Shaping a minibinder against nucleoside diphosphate kinase

Let us begin with a phenylalanine. It sits in a loop of our target, nucleoside diphosphate kinase, and offers its aromatic ring to a 65-residue helical minibinder. Every structure we discuss is generated by a model, and every effect on binding is predicted from those structures rather than measured.

Our target: MERTLVIVKPDGIKRGLIGEVISRYERKGLKIVECRMIEADKATLEKHYIEHREKPFYEELVSYMMGGSIMVMIVEGNNAIKLVRNINGKTNPVDAEPGTIRGDFANTMTENIVHASDSVEAAEREISIWF

Our starting binder: SKFEEYIEMFREQGMDEMMEMFEKMAEKYEKKFYEKNGGGSEEEIDELIEEVYENFMEMMKILQQ

Predicted starting complex, target first:
């Protein structure tokens, strides 16, 4: 069974959307196999964003994600990586279709509720980082 | 200035969080520029701010994923 990493971002938690996010994955026939509420530390965020370590904004990128609670989840199922991303919708909420998490609940570029791994390789790496 | 143009753009669109993040990033880049070069013309600073804006927008796309 394919696995992907999902993060409910601080704005999703603040808006009380954890249950809504989980419900949409489960209604699609996906399984939540791990679920943690945490505050991310710097070392973990540095690993998460390591692909961008040579970018001039790397420190800003890592720092922006610190300072709030997140929920990290492992979601499992057939085609889980693509299905989760389809359920989430396009990353810019203005472009996200109605019926997706971002299309239904997000309206600003900075608060788009969820993160999900974008490939098998990313999912394996991100799961090892967060779990 | 390019800095003021981008700040006003964010303000008009109600993007206060992005505006504050952009300001902080621009201040860091300007500080590094002055430390390296000892100063700069208005044109050099505008070119730097264009680079900052491009980097900022790339960072925002990454954070949105």
């Amino acid at each position: 069974m394919e696995r992907t990493l999902v993060i409910v971002k601080p704005d999703g938690i603040k808006r009380g959307l954890i249950g809504e996010v989980i419900s949409r994955y489960e209604r699609k026939g996906l399984k939540i196999v791990e679920c943690r509420m945490i505050e991310a530390d710097k070392a973990t965020l540095e690993k998460h964003y390591i692909e961008h370590r040579e970018k001039p904004f790397y420190e800003e990128l890592v720092s922006y994600m610190m300072g709030g609670s997140i929920m990290v989840m492992i979601v499992e199922g057939n085609n889980a990586i693509k299905l989760v991303r389809n359920i989430n919708g396009k990353t810019n909420p203005v472009d996200a279709e109605p019926g997706t998490i971002r299309g239904d609940f997000a309206n600003t570029m900075t608060e788009n509720i969820v993160h999900a791994s974008d490939s098998v390789e990313a999912a394996e790496r991100e799961i090892s980082i967060w779990f | 200035s390019k800095f003021e143009e981008y700040i006003e753009m964010f303000r008009e669109q109600g993007m206060d969080e992005m505006m504050e993040m952009f300001e902080k990033m621009a201040e860091k880049y300007e500080k590094k520029f002055y430390e390296k070069n000892g100063g700069g013309s208005e044109e050099e600073i505008d070119e730097l701010i264009e680079e900052v804006y491009e980097n900022f927008m790339e960072m925002m796309k990454i954070l949105q994923q």

That ring is the target's Phe57. The binder's second and third helices lie against it and against the neighbouring helix carrying Glu60, Leu61 and Tyr64. The binder also reaches the target's Met109 loop, and its final residues make backbone hydrogen bonds to the target's Lys9, Asn112 and His115. Each trial edits the baseline, meaning the best design so far.

Trial 1. We put leucine in place of Glu17, isoleucine in place of Leu63 and methionine in place of Gln64. According to the structural model, binding is essentially unaffected. Leu17, in the second helix, escapes the like charge of the target's Glu111 but trades a hydrogen bond to Thr110 for packing. At the end of the third helix, Ile63 loses the target's Met65, and Met64 cannot hydrogen-bond to the Met109 backbone. Gains and losses may cancel.

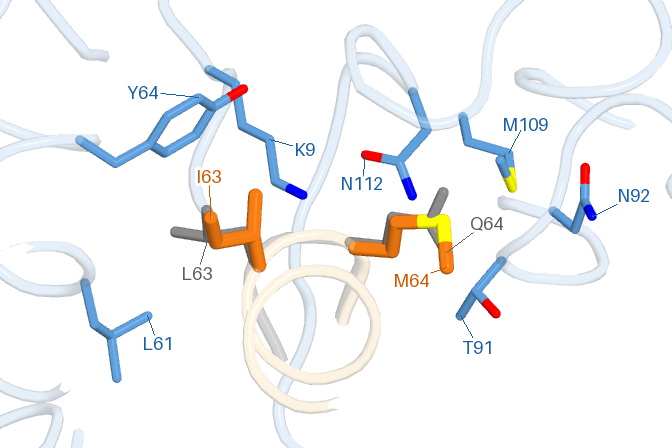
Methionine in place of Gln64 and isoleucine in place of Leu63, with old side chains gray, new ones orange and target residues, including Tyr64 and Met109, blue. Here and below, any dashes link polar atoms that lie close in one sampled model; the discussion ignores those that don't recur across predictions.

Trial 2. With glutamine in place of Met15 and phenylalanine in place of Leu48, it would seem that predicted affinity stays about where it was. Loop position 15 only grazes the target's Met109 either way, and position 48 never settles against the target. A few contacts appear elsewhere, without evident benefit.

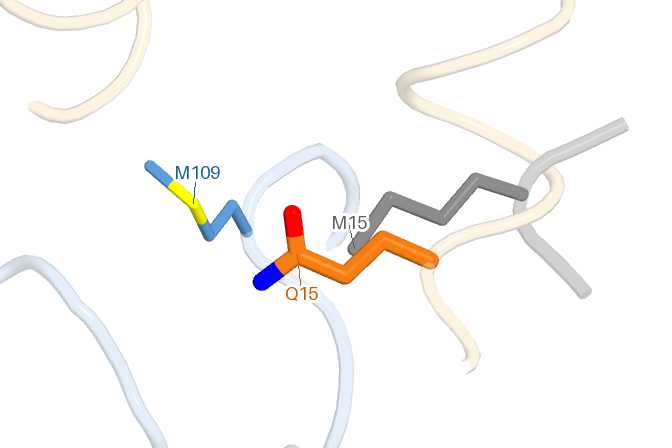
Glutamine in place of Met15, beside the target's Met109.

Trial 3. Asparagine in place of Leu63, with glycine in place of Gln64, yields a binder expected to grip less firmly. Asn63 keeps the target's Tyr64 but loses Leu61 and Met65, while Gly64 has no side chain to offer Met109. New backbone bonds to the target's Arg102 apparently cannot repay the lost packing.

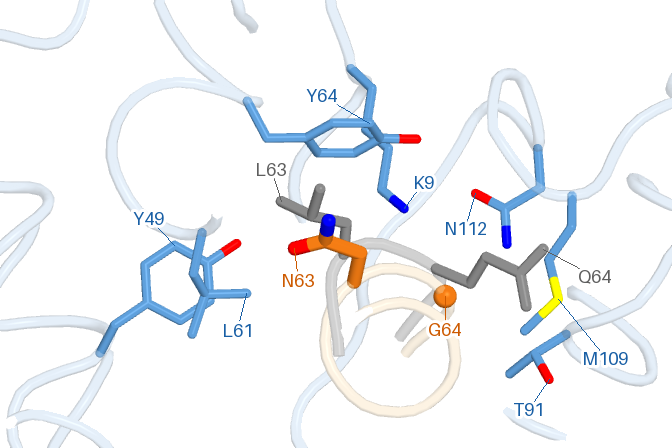
Glycine in place of Gln64 and asparagine in place of Leu63, near the target's Leu61, Tyr64 and Met109.

Trial 4. Now take tryptophan in place of Tyr29 and serine in place of Gly39. The modelled interaction benefits. In the second helix, tyrosine only brushed the target's Pro56 and Phe57, whereas the larger indole rests on Pro56 and hydrogen-bonds to Glu60. Loop position 39 stays clear of the target, so tryptophan is the likelier cause, though it is not tested alone. Both edits enter the baseline.

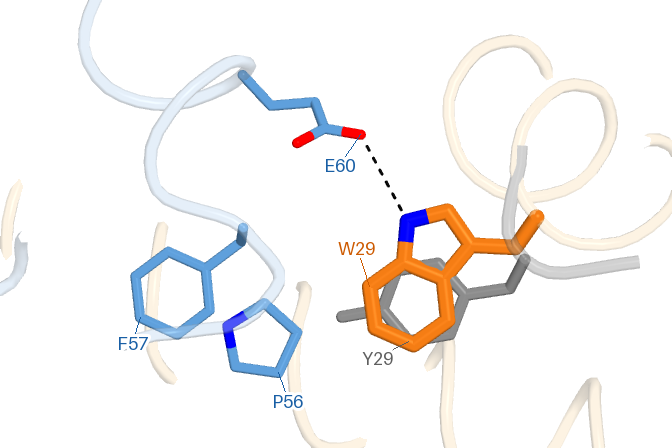
Tryptophan in place of Tyr29, with the target's Pro56, Phe57 and Glu60.

Trial 5. If we put glutamate in place of Met18 and methionine in place of Gln64, the binder is predicted to bind about equally well. Glu18, in the second helix, keeps the target's Thr110 but lets go of Met109. Met64 exchanges glutamine's side-chain hydrogen bond for wider packing that takes in the target's Thr91 and Asn92, perhaps an even trade.

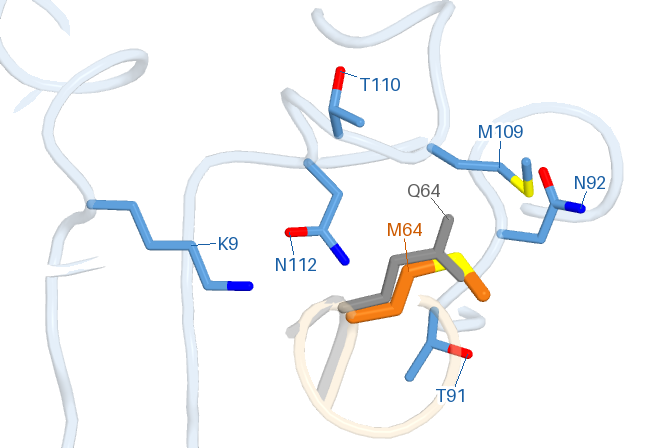
Methionine in place of Gln64, among the target's Thr91, Asn92 and Met109.

Trial 6. Next come tyrosine in place of Glu58 and valine in place of Leu63, both in the third helix. According to the model, binding decreases. Tyr58 still lies against the target's Lys55 and Phe57, but without a charge it forfeits the salt bridge to Lys55. The shorter Val63 misses the target's Leu61 and Met65. Either loss could be responsible.

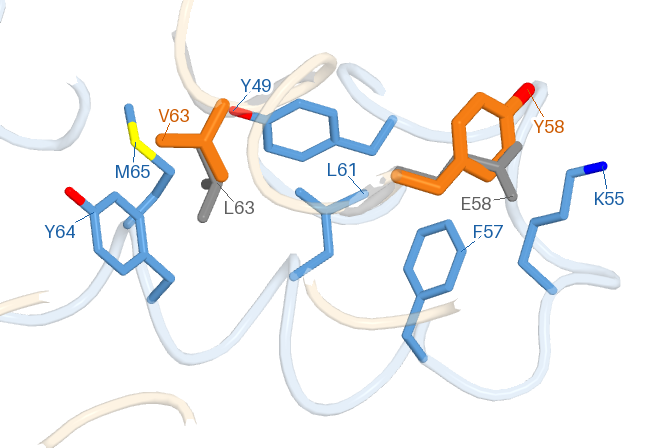
Valine in place of Leu63 and tyrosine in place of Glu58, near the target's Lys55, Phe57, Leu61 and Tyr64.

Trial 7. We revisit glutamate in place of Met18 and methionine in place of Gln64, adding glutamate in place of Asn55. Predicted affinity would seem to be lower. The first two edits were neutral in trial 5, which points to Glu55. Yet it touches the target's Pro56 and Phe57 just as asparagine did, so the contacts offer no explanation. Perhaps a charge sits poorly against those nonpolar rings.

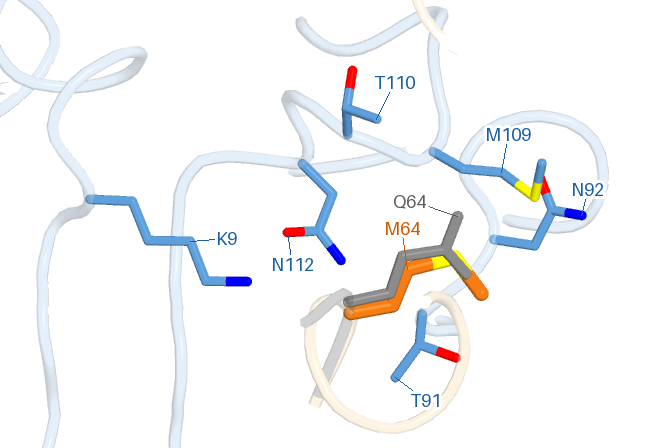
Methionine in place of Gln64, with the target's Thr91, Asn92, Met109 and Asn112.

Trial 8. Glutamine in place of Met18, with tryptophan in place of Glu58, gives a looser computed grip. Gln18 hydrogen-bonds to the target's Thr110 but leaves Met109. Trp58 covers the target's Lys55 and Phe57 without the salt bridge, suggesting again that an aromatic ring is a poor substitute for this charge.

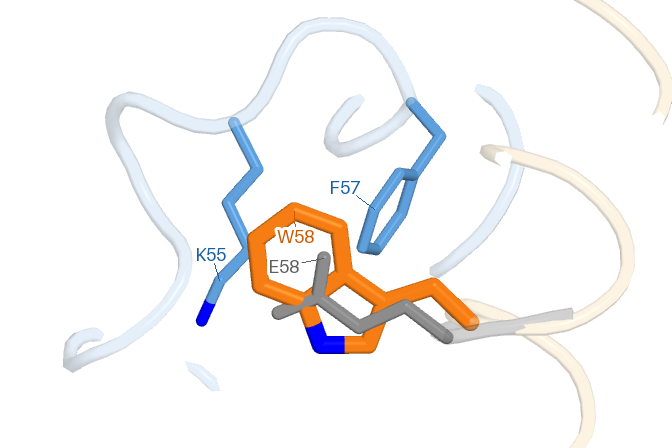
Tryptophan in place of Glu58, beside the target's Lys55 and Phe57.

Trial 9. With aspartate in place of Asn55 and arginine in place of Glu58, the predicted interaction suffers. Asp55 keeps its contacts but again brings an acid to the target's Pro56 and Phe57. Arg58 retains Phe57 and loses the target's Lys55 altogether, as we might expect of two positive charges.

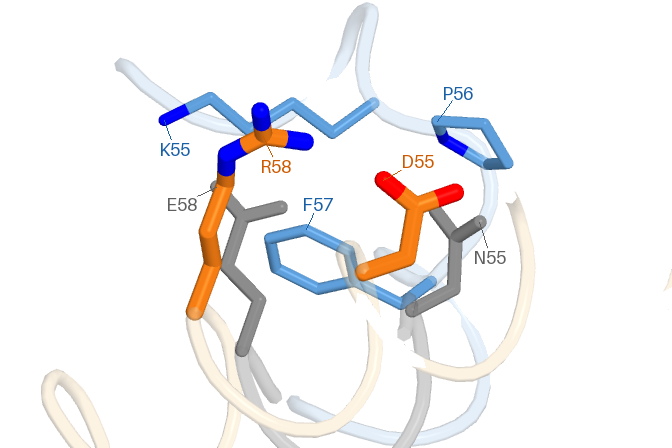
Arginine in place of Glu58 and aspartate in place of Asn55, near the target's Lys55, Pro56 and Phe57.

Trial 10. If we put isoleucine in place of Met59, asparagine in place of Gln64 and aspartate in place of Gln65, the binder is expected to bind worse. Ile59 no longer reaches the target's Glu60, while Asn64 preserves glutamine's contacts. The terminal Asp65 gains a salt bridge to the target's Arg85, but loses the backbone bond to His115 and approaches the like charge of Asp118. We cannot divide the blame.

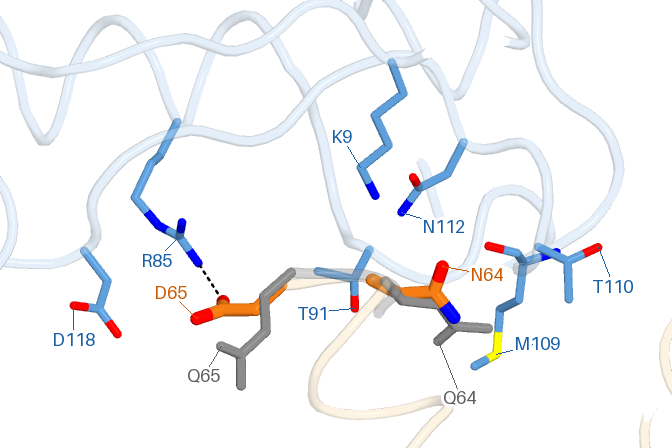
Asparagine in place of Gln64 and aspartate in place of Gln65, with the target's Arg85, Met109 and Asp118.

Trial 11. Consider leucine in place of Met60 and valine in place of Ile62, both in the third helix. The model leaves binding roughly unchanged. Leu60 still meets the target's Thr110, and Val62 still fits among its Tyr49, His52, Phe57 and Leu61. These conservative hydrophobic swaps appear tolerated, but we keep the baseline.

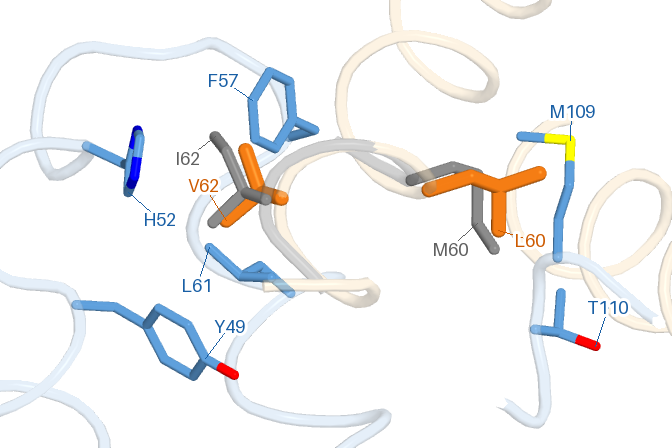
Valine in place of Ile62 and leucine in place of Met60, with the target's Tyr49, His52, Phe57, Leu61 and Thr110.

Trial 12. Tyrosine in place of Met18, with aspartate in place of Gln64, would seem to lower the computed affinity. Tyr18 keeps methionine's partners, the target's Met109 and Thr110. The short, charged Asp64 abandons Met109 for Asn112, and the binder's Gln65 loses its bond to the target's His115. That rearranged tail is a plausible cause.

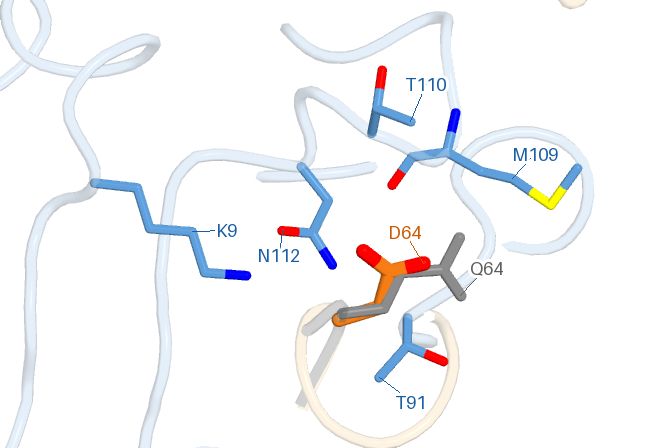
Aspartate in place of Gln64, near the target's Met109 and Asn112.

Trial 13. Lysine in place of Met59, with valine in place of Leu63, yields a binder predicted to grip far less firmly. Lys59 forms a salt bridge with the target's Glu60 but gives up Leu61 and Tyr64, and Val63 also retreats from Leu61. The binder's Trp29 loses its hydrogen bond too. One ion pair, it appears, cannot pay for stripping this hydrophobic patch.

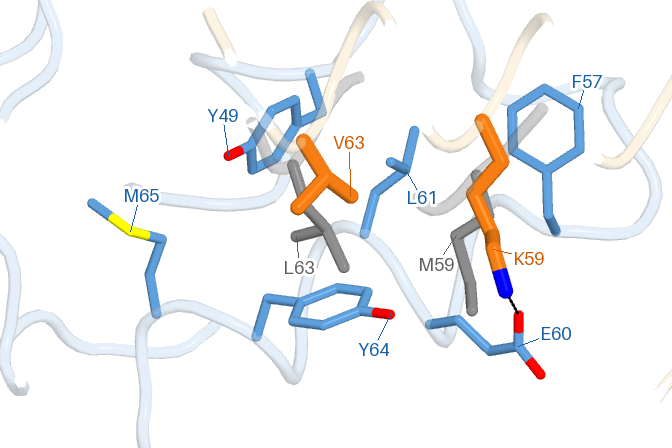
Valine in place of Leu63 and lysine in place of Met59, against the target's Phe57, Glu60, Leu61 and Tyr64.

Trial 14. We combine glutamate in place of Met18, isoleucine in place of Leu63 and methionine in place of Gln64. The modelled interaction benefits. Glu18 hydrogen-bonds to the backbone of the target's Met109, and Met64 spreads across Thr91, Asn92 and Met109. Only Ile63 distinguishes this design from trial 5, yet it packs against just the target's Tyr64, so its own contacts do not explain the gain. Given the neutral trial 1, its value probably depends on context. All three edits are carried forward.

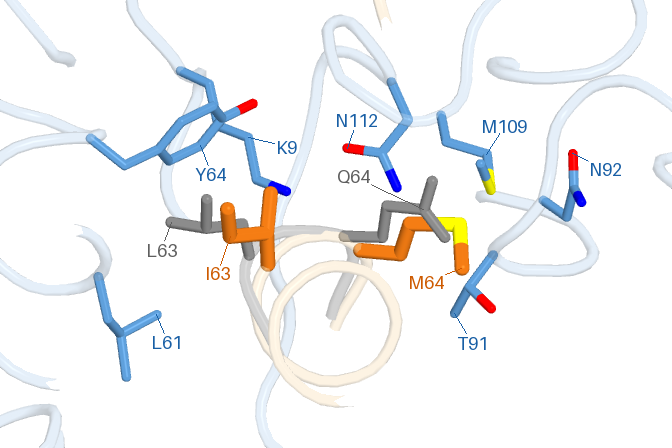
Methionine in place of Gln64 and isoleucine in place of Leu63, with the target's Tyr64, Thr91, Asn92 and Met109.

Trial 15. If we put isoleucine in place of Glu17 and isoleucine in place of Met60, the binder is predicted to bind better. Glu17 touched the target's Thr108 and sat near the like charge of Glu111; Ile17 packs against Glu111 instead. Ile60 keeps the target's Met109 and Thr110, and the binder's Glu18 gains a hydrogen bond to Thr110. Relieved repulsion may contribute, although trial 1 removed the same charge without net gain. Both edits join the baseline.

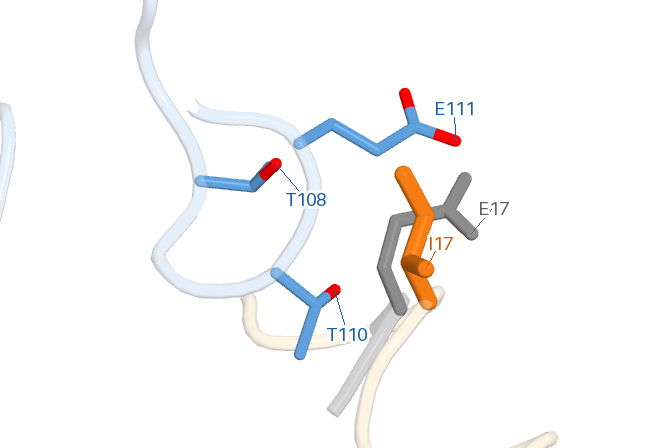
Isoleucine in place of Glu17, near the target's Thr108, Thr110 and Glu111.

Trial 16. We restore methionine in place of Glu18 and tyrosine in place of Trp29. According to the structural model, binding decreases sharply. Met18 packs against the target's Met109 and Thr110 but cannot reproduce glutamate's hydrogen bonds to that loop. Tyr29 bonds to the backbone of the target's Pro56 and releases Glu60. Two separate anchors change at once, which may explain the size of the drop.

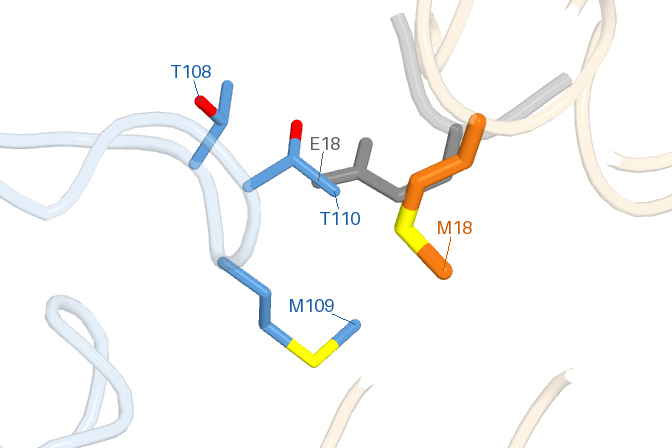
Methionine in place of Glu18, beside the target's Thr108, Met109 and Thr110.

Trial 17. With tyrosine in place of Ile62 and serine in place of Met64, predicted affinity would seem to fall. Tyr62 loses the target's Tyr49, perhaps being too bulky to sit as isoleucine does. The small Ser64 no longer reaches the target's Thr91 or Asn92, and the binder's Glu18 loses its bond to the Met109 backbone.

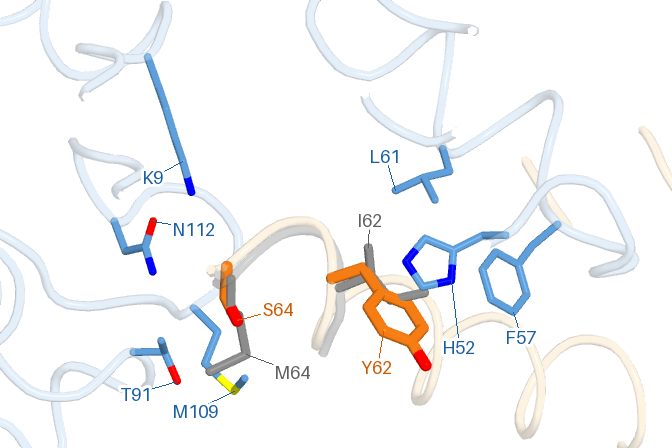
Serine in place of Met64 and tyrosine in place of Ile62, with the target's His52, Phe57, Leu61, Thr91 and Met109.

The best design overall is that of trial 15, carrying Ile17, Glu18, Trp29, Ser39, Ile60, Ile63 and Met64. Its interface is confidently modelled, and it is predicted to bind far better than the start.

Our final binder: SKFEEYIEMFREQGMDIEMEMFEKMAEKWEKKFYEKNGSGSEEEIDELIEEVYENFMEMIKIIMQ

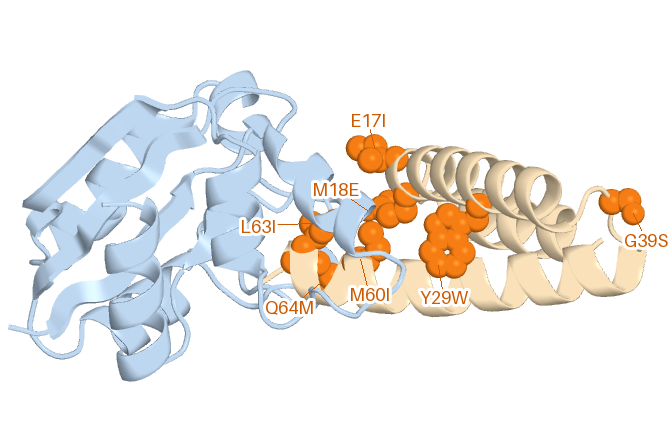
The final complex, with the target pale blue, the binder pale orange and side chains that differ from the start as orange spheres.

So what does this target want? Around its Phe57, Leu61 and Tyr64, the predictions favor hydrophobic binder side chains: methionine at 59, isoleucine or valine at 62, and isoleucine or leucine at 63. At the edge of that patch, they favor tryptophan at 29 for the target's Pro56 and Glu60, neutral asparagine at 55, and glutamate at 58 to pair with the target's Lys55.

Along the target's Met109 loop, the favored combination is isoleucine at 17 and 60, a hydrogen-bonding glutamate at 18 and a long methionine at 64, with Gln65 retaining the backbone bond to the target's His115. Since the edits came in groups, the warnings are inferences: avoid acids at 55, losing the negative charge at 58, lysine at 59, tyrosine at 62, short side chains at 63 and 64, and aspartate at 65.